# Mutating a minibinder against a peptide ABC transporter substrate-binding protein

The starting design is a helical, 79-residue minibinder that rests its second and third helices against a peptide ABC transporter substrate-binding protein from Gammaproteobacteria.

Target: MKSIPERDWKRIRDLKDELLNVACEQIFQRIEKLSADRAGQQHKTYLELYTLIKEEDKAIADMFDGLSRNSAFFKIAALKHNGVLTDKQMELFSEETQAVVKELCQFRR

Starting design: SIKQLMLKVAKELRKFLKALKEGDFDAMRYTYTEAVDAIGDLFAEAEEEEKEYVKQAYGALVNEDKELLEKAISALENA

Binder V36, I39, F43 and Y58 gather around target F74, while binder R29 forms salt bridges with target D57 and D65. All structures and binding effects here are model predictions, and experiments might show otherwise.

## D37Y

Problem: Binder D37, in helix 2, hydrogen-bonds to target S68. Could D37Y cost the binder some grip?

Solution: No, the predicted grip stays about as before. Y37 lies against target G66, perhaps offsetting the lost bond. The starting design remains the current lead.

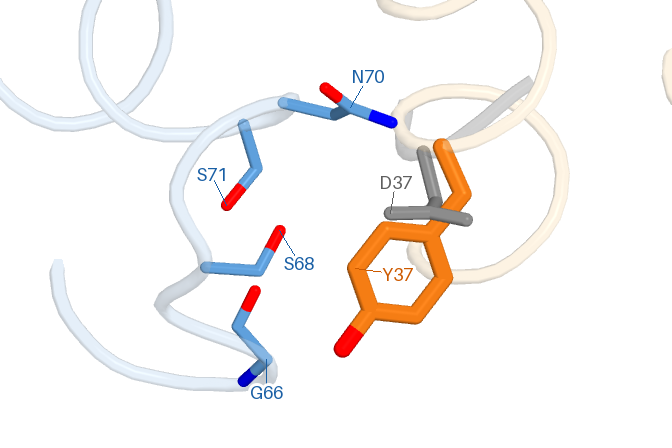
D37Y near target G66 and S68, with the old side chain gray, the new one orange and target residues blue. Here and below, any dashes link polar atoms that lie close in one sampled model; the text follows the consensus of the predictions, so the two can differ.

## Y32Q

Problem: Binder Y32, in helix 2, presses against target D62 and hydrogen-bonds to it. Tell me if Y32Q compromises binding.

Solution: It doesn't; predicted binding strengthens greatly. Q32 only grazes target K58 and D62, but binder D26 gains a salt bridge with target K54. Removing the bulky ring may let the helix settle better. This becomes the current lead.

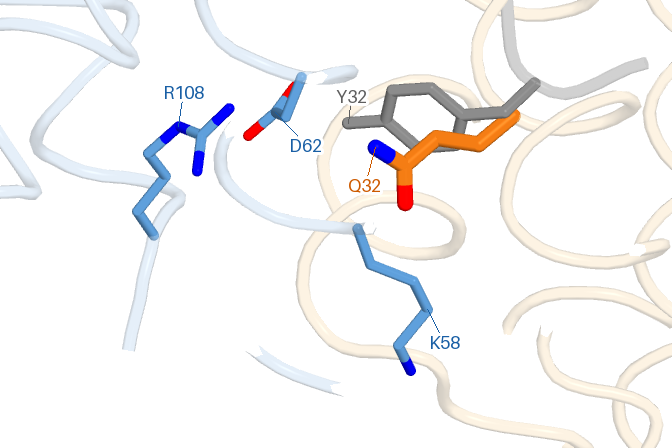
Y32Q near target K58 and D62.

## R29W/A44H

Problem: In helix 2, binder R29 pairs with target D57 and D65, while A44 brushes target K2, S3 and N70. Does R29W/A44H push affinity up or down?

Solution: Sharply down, in the prediction. W29 keeps only a contact with target A61, though H44 bonds to the backbone of target K2 and N70. The lost salt bridges are a likely cause, but neither mutation is tested alone. Both are dropped.

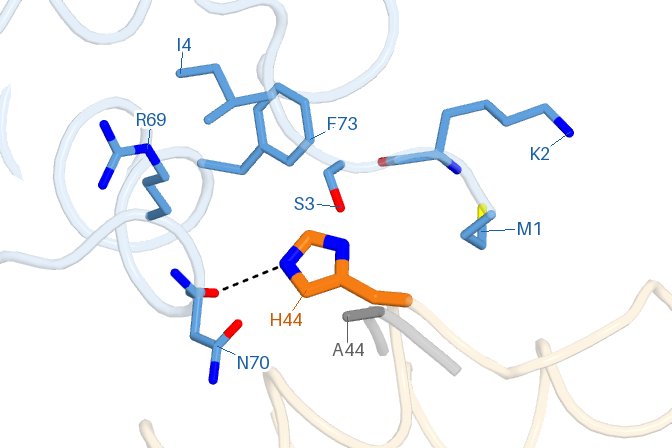
A44H near target K2, S3, N70 and F73.

## F43Y

Problem: Binder F43, in helix 2, touches target K2, F73, F74 and V100. True or false: F43Y would favor binding.

Solution: True, as modelled, and it joins the current lead. Y43 sits against target M1, F73 and F74, preserving the aromatic packing. Its contacts do not clearly explain the gain.

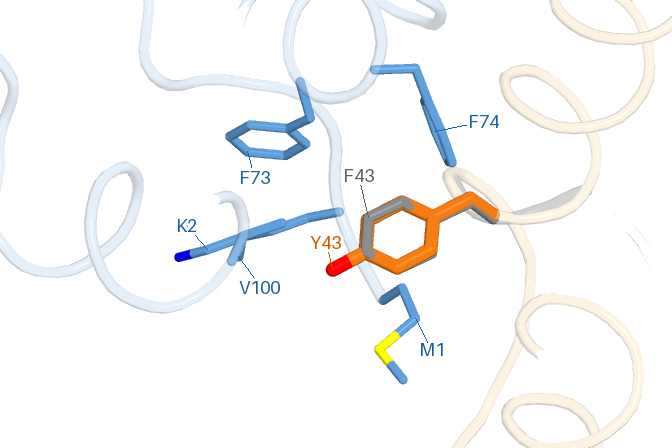
F43Y near target M1, F73 and F74.

## G40A

Problem: Binder G40, in helix 2, scarcely reaches target N70 and F74. How does binding shift, if at all, with G40A?

Solution: Predicted binding hardly shifts. The methyl group meets target N70, S71 and F74, but binder K55 loses its salt bridge with target E103, among other rearrangements. Gains and losses may cancel, and glycine stays.

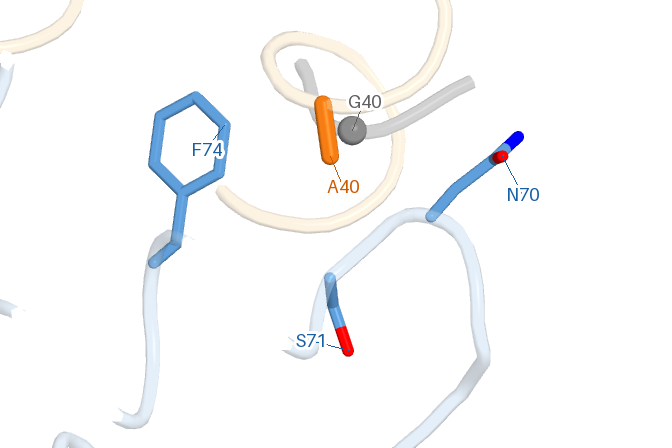
G40A near target N70, S71 and F74.

## V36E/G40N

Problem: Binder V36, in helix 2, rests on target F74, which binder G40 skims. Could V36E/G40N loosen the grip?

Solution: Yes, the computed grip loosens greatly. E36 gains a salt bridge with target K75, and N40 bonds to the backbone of target N70. However, E36 puts a negative charge beside the target's acidic D62 and nonpolar F74. That mismatch, crowding at position 40, or both could be responsible. Neither is kept.

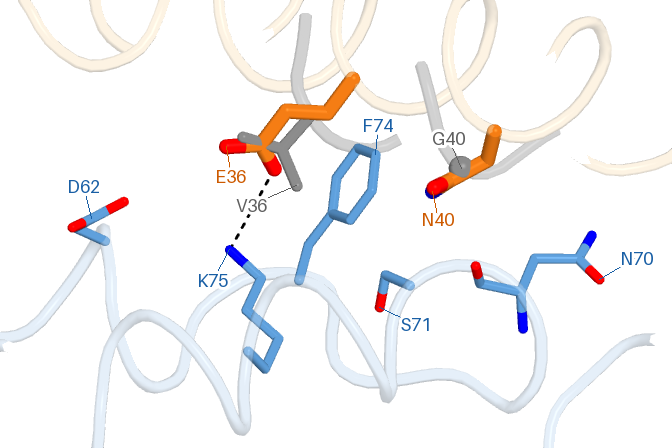
V36E/G40N near target D62, N70, F74 and K75.

## V62D

Problem: Binder V62, in helix 3, leans on target R108. Tell me if V62D compromises binding.

Solution: Yes, predicted binding suffers badly. The aspartate forms a salt bridge with target R108 but also approaches the target's own D62. Repulsion and the cost of shedding water probably outweigh the pairing, and valine stays.

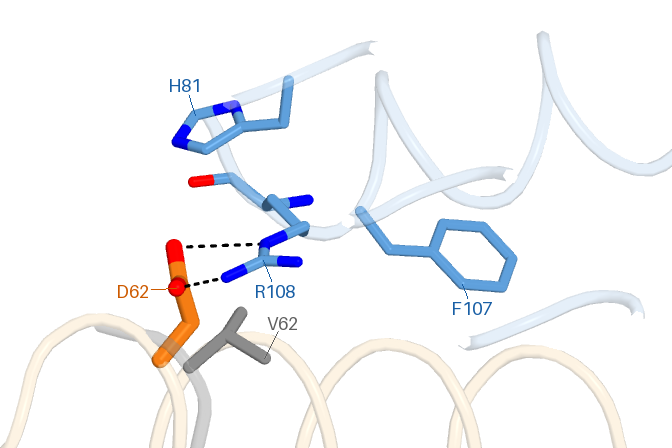
V62D near target F107 and R108.

## Q32Y

Problem: Binder Q32 now hydrogen-bonds to the backbone of target K58. In your opinion, does Q32Y move affinity up or down?

Solution: Far down, as computed. Tyrosine regains its bond to target D62, while binder D26 loses its bridge to target K54. This mirrors the earlier swap and again suggests that tyrosine is too large here. Glutamine stays.

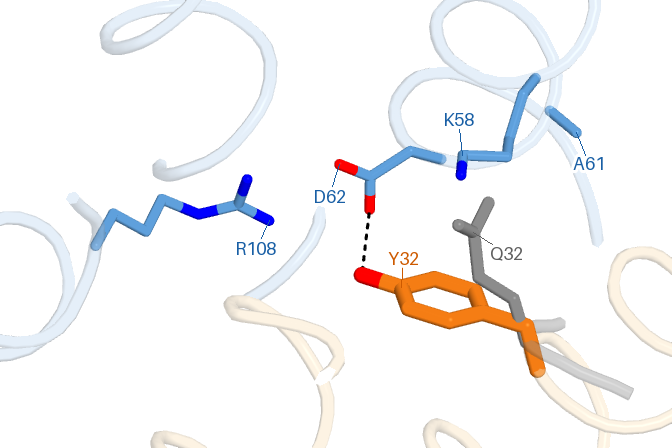
Q32Y near target K58, A61 and D62.

## D26E/E47D

Problem: Binder D26, in helix 2, pairs with target K54, and loop residue E47 grazes target M1. True or false: D26E/E47D would favor binding.

Solution: False; it is predicted to disfavor binding. Neither replacement holds a lasting target contact. Charge is preserved, so side-chain length probably matters, though either mutation could be at fault. Both are dropped.

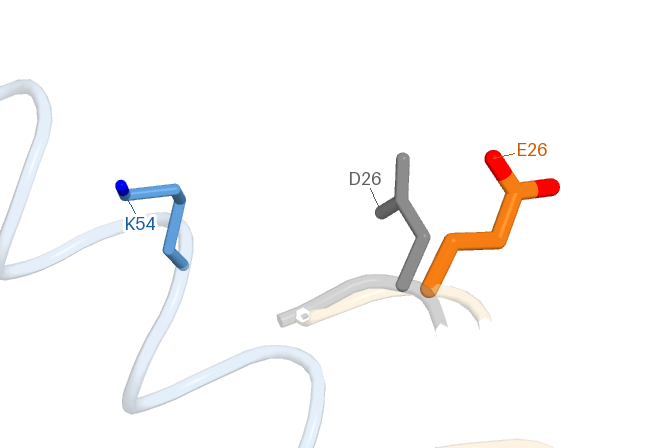
D26E near target K54.

## A44Q/A46Y

Problem: Binder A44 lightly touches the target's N-terminus and N70, while loop residue A46 shares a backbone hydrogen bond with target M1. Can you tell how binding shifts with A44Q/A46Y?

Solution: Predicted binding shifts steeply downward. Q44 bonds to target N70 and Y46 meets target K2, but the backbone bond disappears, as does binder D26's salt bridge. The larger side chains may displace the binder, and both alanines stay.

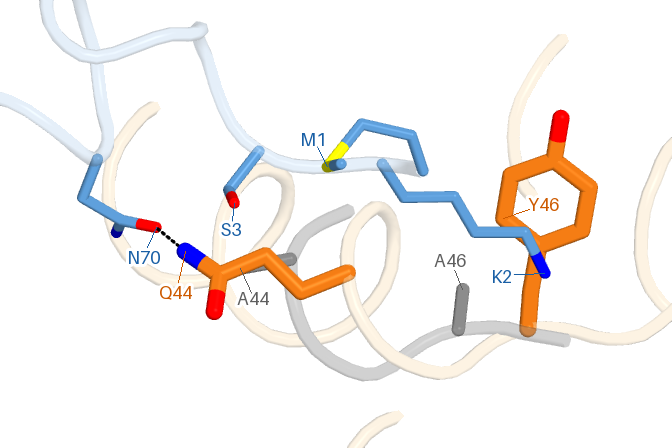
A44Q/A46Y near target M1, K2, S3 and N70.

## Q32H/G40A

Problem: Binder Q32 bonds to the backbone of target K58, and G40 skims target N70 and F74. Could Q32H/G40A cost some grip?

Solution: No, the modelled grip is about unchanged. H32 rests against target D62, and A40 against target N70 and F74. Since G40A alone is neutral, histidine seems tolerated, perhaps because it is smaller than tyrosine. The current lead stands.

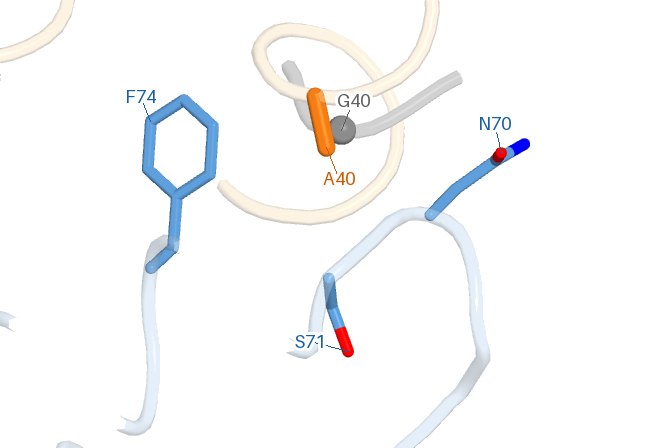
G40A beside target N70 and F74.

## E64D/L68W

Problem: Binder loop residue E64 pairs with target K58, while L68, in helix 4, has no stable target contact. Tell me if E64D/L68W compromises binding.

Solution: No, predicted binding is intact, at about the same level. D64 preserves the salt bridge, and W68 reaches target F107, a contact that may be too peripheral to help. Neither is carried forward.

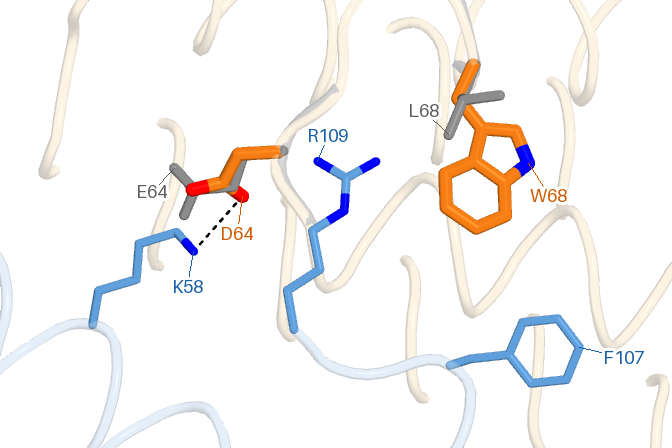
E64D/L68W near target K58 and F107.

## M28Q/K55F

Problem: Binder M28, in helix 2, lies against target K58. Binder K55, in helix 3, pairs with target E103 and touches target F107. Would you say M28Q/K55F pushes affinity up or down?

Solution: Up, in the prediction. Q28 adds a hydrogen bond to target K58, and F55 trades the salt bridge for packing against target E103, L104 and F107. A ring plausibly suits that largely nonpolar patch, though either mutation could supply the gain. Both enter the current lead.

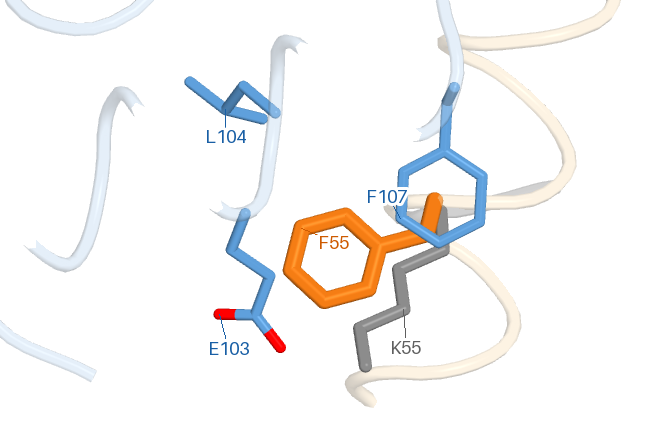
K55F near target E103, L104 and F107.

## F25L

Problem: Binder F25, in helix 2, spans target K54, E55 and K58. True or false: relative to the current lead, F25L would favor binding.

Solution: False; computed binding is essentially unaffected. L25 touches only target K54, suggesting that the ring's other contacts add little. Phenylalanine stays.

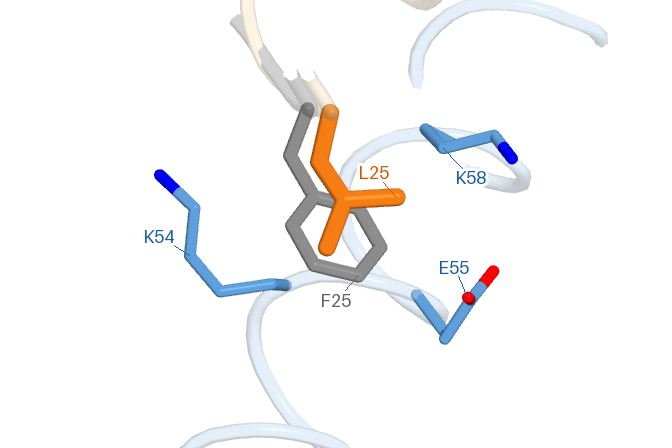
F25L near target K54, E55 and K58.

## G40W/E47L

Problem: Binder G40 makes slight contact with target N70 and F74, as does binder E47 with target M1. How does binding shift, if at all, with G40W/E47L?

Solution: It shifts far downward in the model. W40 contacts target N70, F73 and F74, while L47 finds no steady partner. Binder D41 loses its bond to target N70, so tryptophan may be wedging the surfaces apart, although its effect is not isolated. Both are dropped.

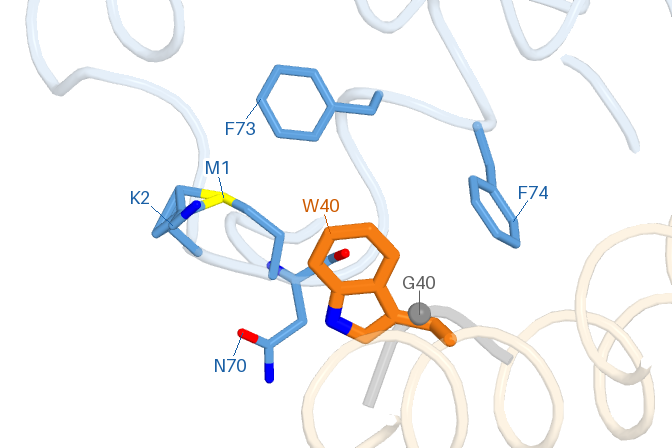
G40W near target N70, F73 and F74.

## V54M

Problem: Binder V54, in helix 3, only just reaches target F74. Could V54M cost the binder some grip?

Solution: Yes, the predicted grip loosens. M54 packs against target F74, but binder Q32 loses its bond to the backbone of target K58. The longer side chain may crowd an already filled site. Valine stays.

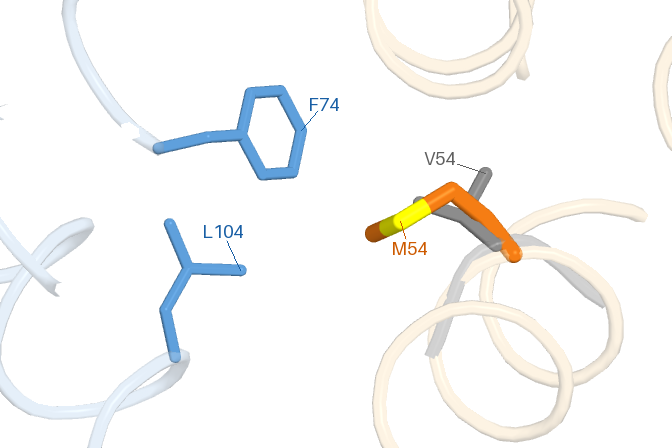
V54M near target F74 and L104.

## What this target wants

The best design carries M28Q/Y32Q/F43Y/K55F and is predicted to bind far better than the start.

Final design: SIKQLMLKVAKELRKFLKALKEGDFDAQRYTQTEAVDAIGDLYAEAEEEEKEYVFQAYGALVNEDKELLEKAISALENA

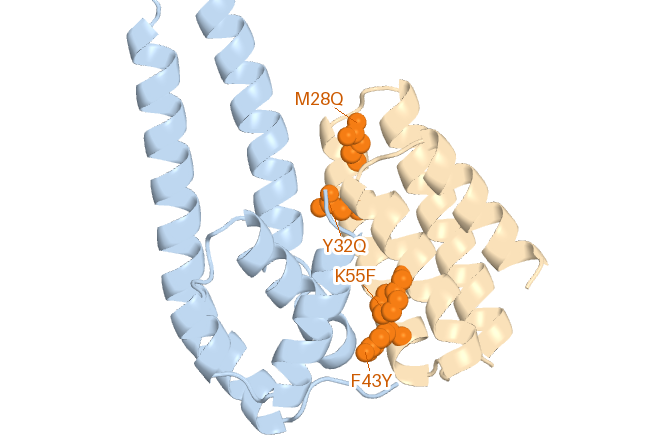
The final complex, with the target pale blue, the binder pale orange and side chains that differ from the start as orange spheres.

The predictions favor nonpolar and aromatic side chains around target F74, supplied by binder V36, I39, Y43 and Y58, with valine at binder position 62 against target R108. Along the target's charged stretch, they favor binder D26 and R29 for salt bridges, and glutamine or perhaps histidine at 32. Binder Q28 and F55 are favored as a pair, while 25 and 37 tolerate the replacements tried.

They disfavor tyrosine at binder position 32, methionine at 54 and aspartate at 62. Paired mutations also suggest avoiding an acid at 36 and keeping 40, 44 and 46 small, even where a larger residue would add contacts.